Mutations in a minibinder designed against a Trichomonas vaginalis Alba-like protein

The target is a DNA/RNA-binding protein from Trichomonas vaginalis that contains an Alba-like domain. Its binding site comprises one face of a helix bearing charged, polar and hydrophobic side chains, together with adjoining strands and loops. All structures and binding effects described here are computed, not measured.

Target sequence: MEVVNVKQHTQMKTLIEYCEKRIDSDNSPGITIVGEEKAVNKAISIAEILKNKYSLIETTTLEESVAKNEPKLTIYLKKTQNSK

Starting binder sequence: MNSVEAIEALLDFILRHPETLAKAEDIDAKEMSEEMKFIKELVRKTDSPADKKKYTLGALSSVYDVLDNSDVLSDEDVAEAEEIKAELEKLMQ

A model of the two together, with the target as the first chain:
């Protein structure tokens, strides 16, 4: 599954277009979006936008780095069986 | 305090301090407020505890960023941001 590491300075449009190309691949089972520290909110936003456009199931993993002020979010977006 | 209330408190804080936060080198106050508006609406729409923790982590990311730049804030504003941080951290437990 393709992994996209979100950078805070990268424009949302650029990230979404990249993710869409990976999702549109016939052999792609989905996409993984990783946001660390300042990029967590951008990762959340991208995942929600993609779920509005595609038939995707989300599984999200939170890292326990809150005590160190280094939050990390990994979002797995898998294509549904109905969208083969 | 619940996740919606804590996220609203952070958004209100950001919106009251646009010029002050603009002094911080590492903060885009406009982008931060837009992200918090989006997350607030997402929290309102979900019944999932896992989703609420995801969105709470997003809010923590923003308040950590604010406090990393606390030199642009008054002592009172730092105390308010730290109270918001504490509420968000409780919600992650």
């Amino acid at each position: 599954m393709e992994v996209v590491n979100v950078k805070q300075h990268t424009q949302m449009k650029t990230l979404i277009e990249y993710c869409e190309k990976r999702i549109d691949s016939d052999n792609s089972p989905g996409i993984t979006i990783v946001g660390e520290e300042k990029a967590v909110n951008k990762a959340i936003s991208i995942a929600e936008i993609l779920k509005n456009k595609y038939s995707l199931i989300e599984t999200t993993t939170l890292e326990e780095s809150v005590a160190k002020n280094e939050p990390k979010l990994t979002i797995y977006l898998k294509k549904t069986q109905n969208s083969k | 305090m619940n996740s919606v209330e804590a996220i609203e408190a952070l958004l209100d804080f950001i919106l009251r301090h646009p010029e002050t936060l603009a002094k911080a080198e590492d903060i885009d106050a406009k982008e931060m407020s837009e992200e918090m508006k989006f997350i607030k609406e997402l929290v309102r729409k979900t019944d999932s505890p896992a989703d609420k923790k995801k969105y709470t982590l997003g809010a923590l990311s923003s308040v950590y960023d604010v406090l990393d730049n606390s030199d642009v804030l008054s002592d009172e504003d730092v105390a308010e941001a730290e109270e918001i941080k504490a509420e968000l951290e409780k919600l992650m437990q």

The 93-residue binder engages the site mainly through its second and third helices. Each design is made from, and compared with, the best one so far, called the reference. Mutations are always in the binder, and target residues are identified as such.

Design 1 combines Asp26 to Glu, Leu57 to Ile and Tyr64 to His. Loop residue Asp26 pairs with target Lys38. On helix 3, Leu57 rests against target Leu62, Pro71 and Leu73, while Tyr64 lies on target Asn69 and Pro71 and hydrogen-bonds to the target's Val66 backbone. The predicted effect is to reduce binding. Glu26 keeps the salt bridge, but Ile57 retains only target Leu62, and His64 only target Asn69. Thinner coverage of this hydrophobic patch may be the cause.

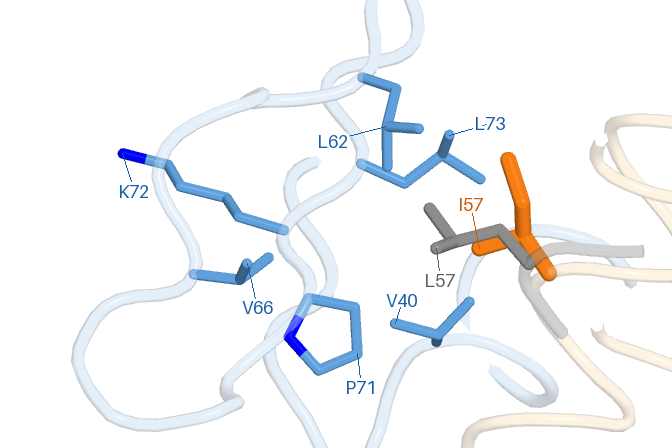
Leu57 to Ile near target Leu62, Pro71 and Leu73, with the old side chain gray, the new one orange and target residues blue. Here and below, any dashes link polar atoms that lie close in one sampled model; only those that persist from model to model count as bonds in the text.

Design 2 carries Glu31 to Asp, Phe38 to Trp and Lys54 to Val. On helix 2, Glu31 pairs with target Lys42, and Phe38 covers target Ser45 and Glu48. Lys54, on helix 3, lies along target Ile44, Thr60 and Leu73 and forms salt bridges with target Glu48 and Glu58. For predicted binding, the combination is severely detrimental. No reliable bound arrangement emerges. Valine cannot form the lysine's salt bridges, a plausible but unisolated cause.

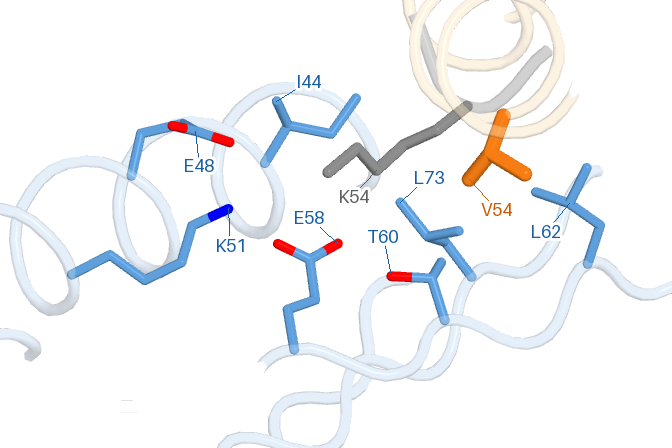
Lys54 to Val, superposed on the reference pose, near target Ile44, Glu48 and Glu58.

Design 3 makes Glu31 to Asp alone, shortening the partner of target Lys42. In this model, the mutation appears to leave the binder worse at binding the target. The salt bridge survives, so the contacts offer no clear explanation, although glutamate's longer reach may allow better geometry.

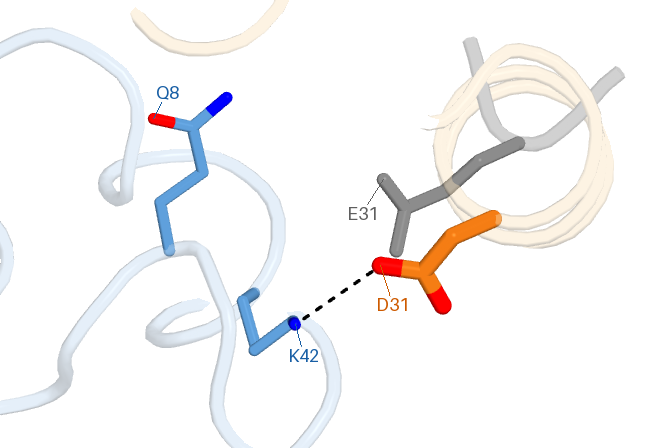
Glu31 to Asp near target Gln8 and Lys42.

Design 4 introduces Asp26 to Thr, Leu42 to Trp and Tyr64 to Asp. Asp26 pairs with target Lys38, Leu42 on helix 2 leans on target Glu48, and Tyr64 covers the target loop around Pro71. Overall, the mutations push predicted binding sharply downward. The binder cannot be placed with confidence. Losing a charge pair, adding bulk and replacing a ring with a small acid could each contribute.

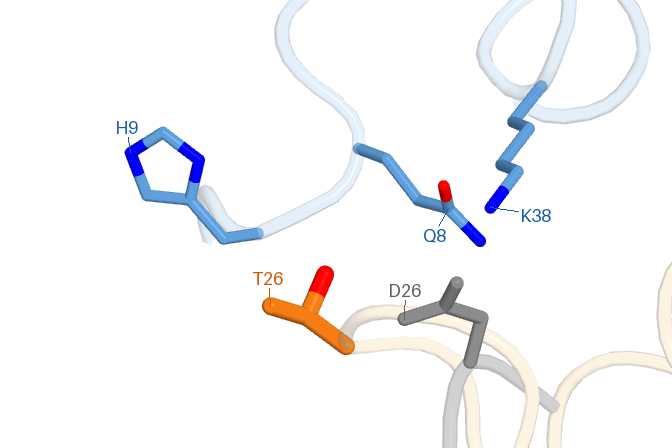
Asp26 to Thr, superposed on the reference pose, near target Gln8, His9 and Lys38.

Design 5 combines Glu31 to Gln, Phe38 to Ala, Ala59 to Pro and Ser62 to Gln. Glu31 meets target Lys42, and Phe38 meets target Ser45 and Glu48. On helix 3, Ala59 grazes target Asn41 and Ser62 hydrogen-bonds to it. Following these mutations, the modelled complex shows greatly impaired binding. Its geometry is too uncertain to assign contacts. A charge and a ring are gone, and proline may also distort helix 3.

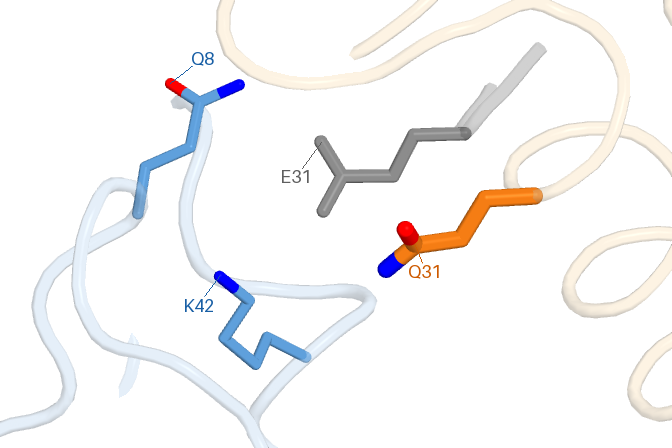
Glu31 to Gln, superposed on the reference pose, near target Gln8 and Lys42.

Design 6 makes Leu42 to Ser, at the contact with target Glu48. When this mutation is introduced into the reference, predicted binding is weakened. Serine scarcely reaches that residue. Binder Asp65 gains a hydrogen bond to target Gln8, but binder Glu35 and Gly58 both lose target Asn41. Leucine's bulk probably helps seat the binder against the target helix.

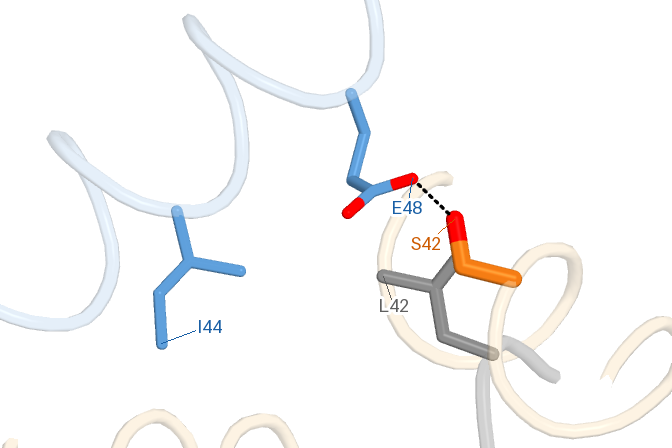
Leu42 to Ser near target Ile44 and Glu48.

Design 7 makes Leu10 to Met, at a helix 1 position with no persistent target contact. The predicted effect is to improve binding, and this design becomes the reference. Met10 also stays away from the target. However, binder Glu25 takes over the salt bridge to target Lys38 from binder Asp26 and gains a backbone hydrogen bond with target His9. Altered packing within the binder may reposition the end of helix 1.

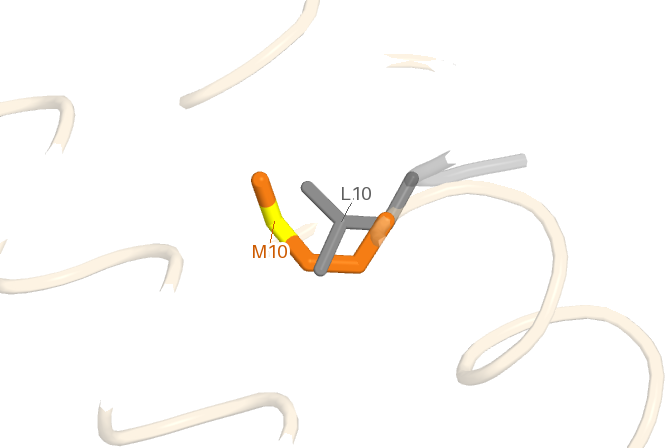
Leu10 to Met, with no target residue close enough to be drawn.

Design 8 carries Ile7 to Val, Glu25 to Asp, Glu35 to Ile and Leu57 to Phe. Ile7, on helix 1, has no lasting target contact, and Glu25 engages target His9 and Lys38. Glu35, on helix 2, lies against target Asn41 and Lys42, and Leu57 against target Leu62, Pro71 and Leu73. For predicted binding, the set is beneficial, and it is carried forward. Phe57 keeps the leucine's partners and adds target Val40, Glu63 and Lys72, while Ile35 reaches target Met12. Val7 remains outside the interface, and binder Asp25 and Asp65 now lack salt bridges to target Lys38. Broader nonpolar packing plausibly outweighs those losses, although no mutation can be credited individually.

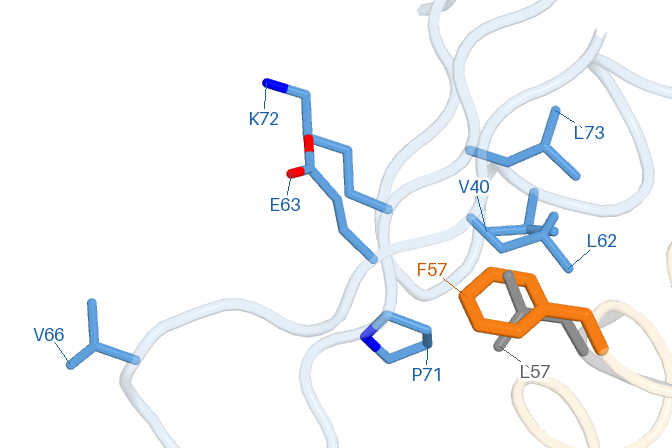
Leu57 to Phe among target Val40, Leu62, Glu63, Pro71, Lys72 and Leu73.

Design 9 makes Ile27 to Val, at a loop residue touching target Gln8 and Lys38. In this model, the binder appears no better or worse at binding the target, and the reference stands. Valine only brushes target Gln8, suggesting that these peripheral contacts contribute little.

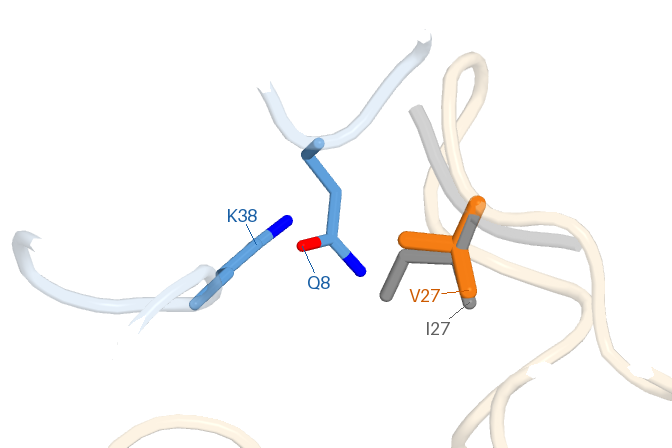
Ile27 to Val near target Gln8 and Lys38.

Design 10 combines Pro18 to Ala, Ser33 to Lys and Asp65 to Ala. Pro18 on helix 1 and Ser33 on helix 2 make no regular target contact, while Asp65 on helix 3 touches target Lys38 without a salt bridge. Overall, the mutations push predicted binding upward, and all three enter the reference. Ala18 and Lys33 stay clear of the target, and Ala65 still touches target Lys38. Binder Asp25 now pairs with that lysine, and binder Asp26 gains a backbone hydrogen bond with target His9. Removing an unpaired acid may settle this region, though the other mutations could act through the binder's fold.

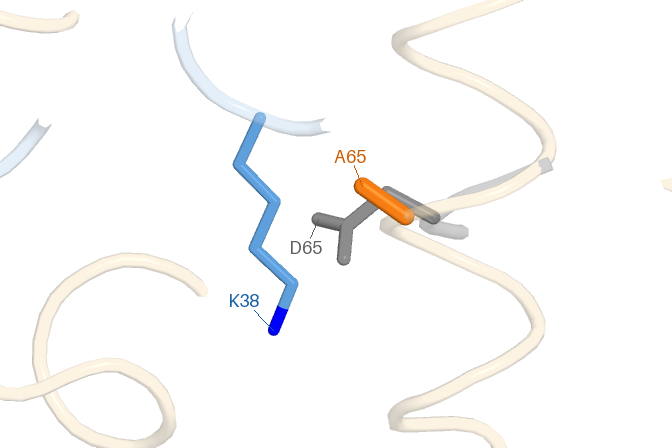
Asp65 to Ala beside target Lys38.

Design 11 introduces Ile27 to Thr, Glu31 to His and Ser61 to Asn. Ile27 now touches target Gln8 and His9. Glu31 pairs with target Lys42, lies against target Met12 and hydrogen-bonds to its backbone. Ser61, on helix 3, sits against target Val40 and Pro71. Following these mutations, predicted binding is severely impaired. His31 keeps its neighbors but neither polar bond, Thr27 hardly meets the target, and Asn61 loses target Val40. Backbone hydrogen bonds to target His9 also disappear, suggesting that this edge of the interface loosens.

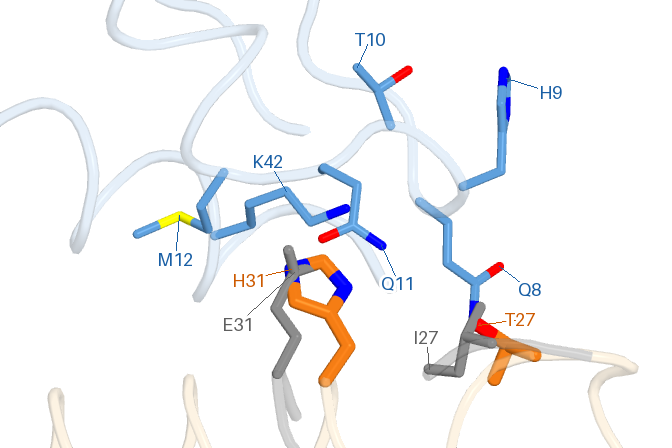
Glu31 to His and Ile27 to Thr near target Gln8, His9, Met12 and Lys42.

Design 12 carries Ile27 to Val, Lys54 to Asn, Tyr55 to Phe and Ala65 to Asp. Ile27 touches target Gln8 and His9, and Ala65 touches target Lys38. Lys54 and its neighbor Tyr55 rest on target Ile44, the lysine also bridging target Glu48 and Glu58. When these mutations are introduced, predicted binding is greatly weakened. Val27 keeps target Gln8, Phe55 keeps target Ile44, and Asp65 pairs with target Lys38. Asn54 hydrogen-bonds to target Glu58 and Thr60 but forms no salt bridges. That loss is a likely cause, especially as binder Asp51 now approaches both target glutamates.

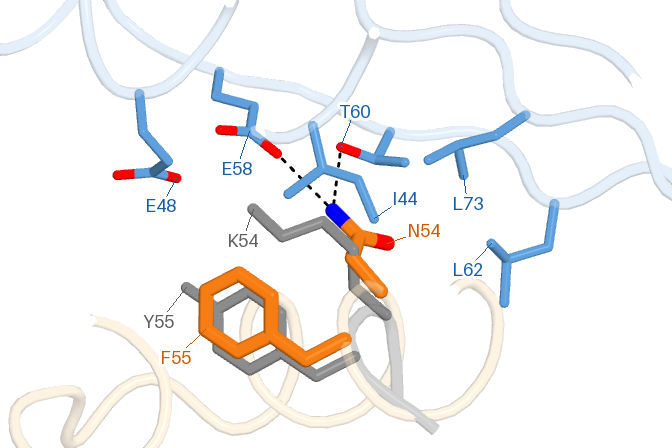
Lys54 to Asn and Tyr55 to Phe near target Ile44, Glu48, Glu58 and Thr60.

Design 13 alters helix 2 with Glu31 to Tyr, Met36 to Phe, Phe38 to Val and Leu42 to Ile. Glu31 engages target Met12 and Lys42, Met36 skims target Asn41, Phe38 covers target Ser45, Glu48 and Ile49, and Leu42 meets target Glu48. The predicted effect is to reduce binding sharply. Phe36 settles against target Asn41 and Ile42 keeps target Glu48, but Tyr31 only grazes target Lys13 and Val38 has no stable contact. The helix appears to lose both a polar anchor and an aromatic one.

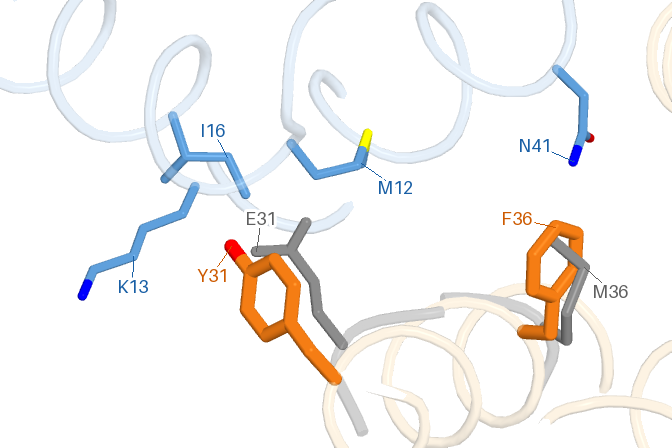
Glu31 to Tyr and Met36 to Phe, with the old binder superposed on the new pose, near target Met12, Lys13 and Asn41.

Design 14 combines Glu31 to Leu, Ile39 to Met and Lys54 to Arg. Glu31 bonds to target Met12 and Lys42, Ile39 on helix 2 touches target Asn41 and Ile44, and Lys54 bridges target Glu48 and Glu58. For predicted binding, the combination is strongly detrimental. Met39 and Arg54 preserve their predecessors' contacts, whereas Leu31 merely rests on target Met12. The missing polar bonds are the most visible explanation, though arginine may contribute.

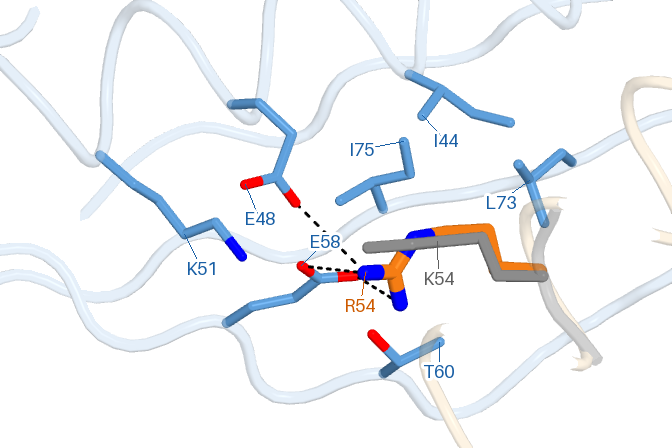
Lys54 to Arg near target Ile44, Glu48, Lys51, Glu58 and Leu73.

Design 15 introduces Ile35 to Met, Lys54 to Arg and Tyr55 to Phe. Ile35 touches target Met12, Asn41 and Lys42, Lys54 pairs with target Glu48 and Glu58, and Tyr55 rests on target Ile44. In this model, the binder appears far worse at binding the target. Met35 trades target Met12 for target Ser45, while Arg54 and Phe55 keep the old contacts. These small differences hardly explain so large a drop. Arg54 is shared with design 14, hinting that positive charge alone is insufficient here.

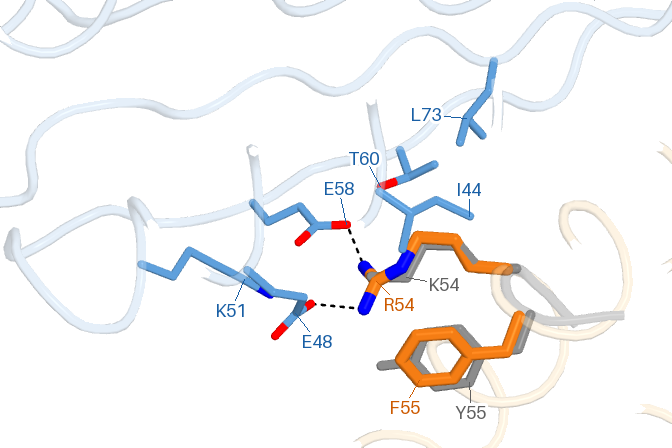
Lys54 to Arg and Tyr55 to Phe near target Ile44, Glu48, Glu58 and Thr60.

Design 16 makes Lys53 to Phe, where helix 3 touches target Leu62. Overall, the mutation moves predicted binding in neither direction and is not adopted. The ring keeps the same partner, suggesting that the lysine's hydrocarbon stem already supplies the useful packing.

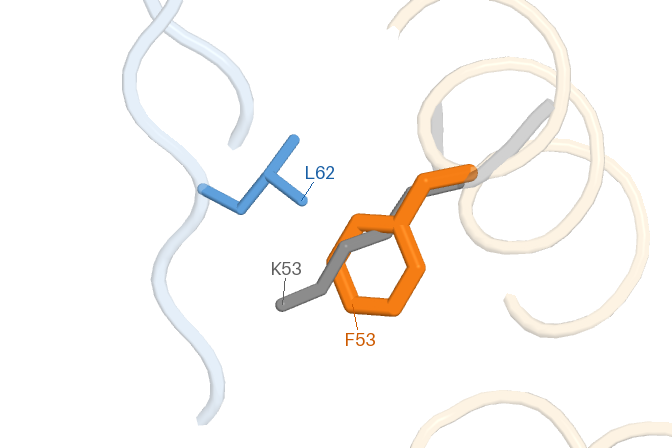
Lys53 to Phe beside target Leu62.

Design 17 makes Ile27 to Val in the current reference, where the isoleucine touches target Gln8 and His9. Following this mutation, the modelled complex shows essentially unchanged binding, and Ile27 is kept. Valine holds both contacts, so the extra carbon of isoleucine seems dispensable.

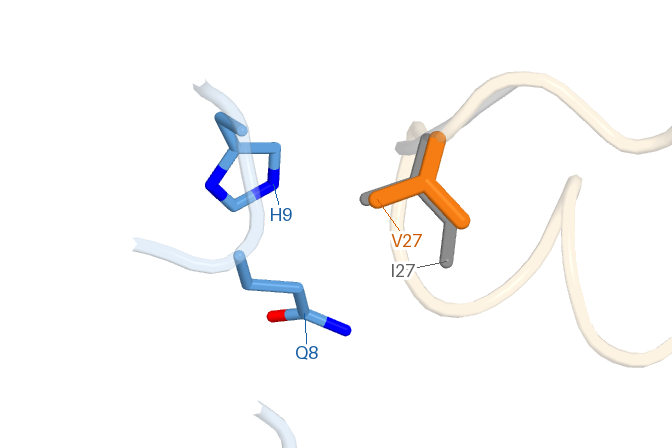
Ile27 to Val near target Gln8 and His9.

Design 18 carries Met36 to Gly, Leu42 to Tyr and Lys53 to Ile. The original residues graze target Asn41, lean on target Glu48 and touch target Leu62, respectively. When these mutations are introduced, predicted binding is weakened. Tyr42 keeps its partner and adds a hydrogen bond to target Asn52, but Gly36 and Ile53 make little or no contact. Backbone hydrogen bonds to target His9 and Asn41 are lost, and glycine may also destabilize helix 2.

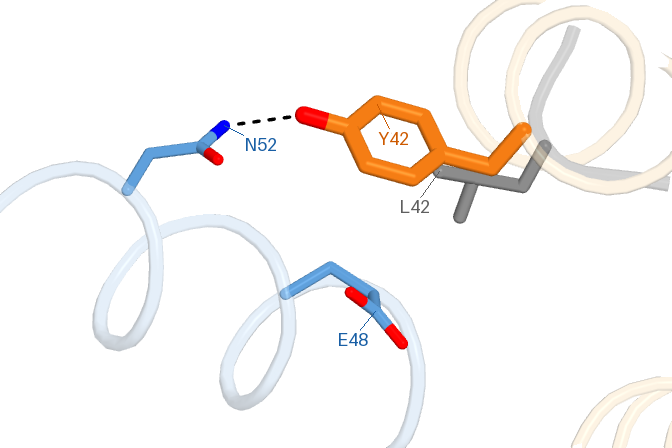
Leu42 to Tyr near target Glu48 and Asn52.

Design 19 combines Glu31 to Val, Ser61 to Asn and Ala65 to Phe. Glu31 engages target Met12 and Lys42, Ser61 sits against target Val40 and Pro71, and Ala65 touches target Lys38. The predicted effect is to reduce binding substantially. Phe65 keeps its partner, but Val31 loses hold of the target and Asn61 only skims target Glu37 and Pro71. Binder Ile35 also loses target Met12. As in design 11, a lost charge pair and a larger residue at position 61 are both plausible causes.

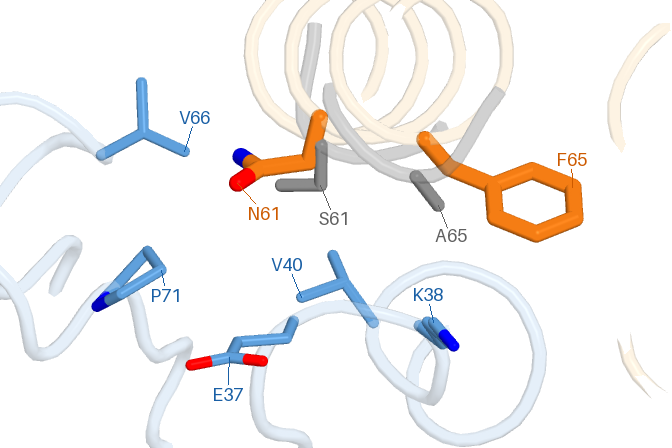
Ser61 to Asn and Ala65 to Phe near target Glu37, Lys38, Val40 and Pro71.

The best overall is design 10, which has a confidently modelled interface and is predicted to bind far better than the starting binder. It accumulates Ile7 to Val, Leu10 to Met, Pro18 to Ala, Glu25 to Asp, Ser33 to Lys, Glu35 to Ile, Leu57 to Phe and Asp65 to Ala.

Final binder sequence: MNSVEAVEAMLDFILRHAETLAKADDIDAKEMKEIMKFIKELVRKTDSPADKKKYTFGALSSVYAVLDNSDVLSDEDVAEAEEIKAELEKLMQ

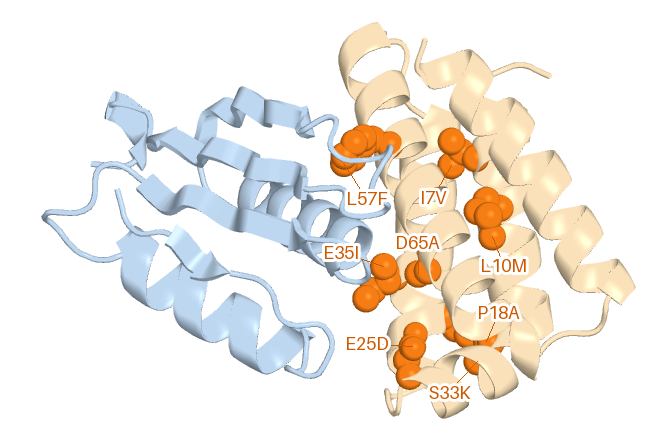
The final complex, with the target pale blue, the binder pale orange and side chains that differ from the start as orange spheres.

Against this target, the predictions favor broad nonpolar packing flanked by well-placed charges. Binder Phe57 covers the patch around target Val40, Leu62, Pro71 and Leu73, with a small Ser61 and an aromatic Tyr64 beside it. Binder Ile35, Phe38, Ile39 and Leu42 lie along the target helix, while binder Gly58 and Ser62 hydrogen-bond to target Asn41. The preferred charges are binder Glu31 facing target Lys42, binder Lys54 between target Glu48 and Glu58, and binder Asp25 at target Lys38.

Binder position 27 tolerates valine and position 53 phenylalanine, and mutations away from the interface can help indirectly. The predictions disfavor shortening binder Glu31 or reducing binder Leu42 to serine, each tested alone. With less certainty, because the evidence comes from combined mutations, they also disfavor neutralizing binder Glu31, replacing Lys54 even with arginine, shrinking Phe38 or Tyr64, enlarging Ser61, and placing proline or glycine as new residues within the contacting helices.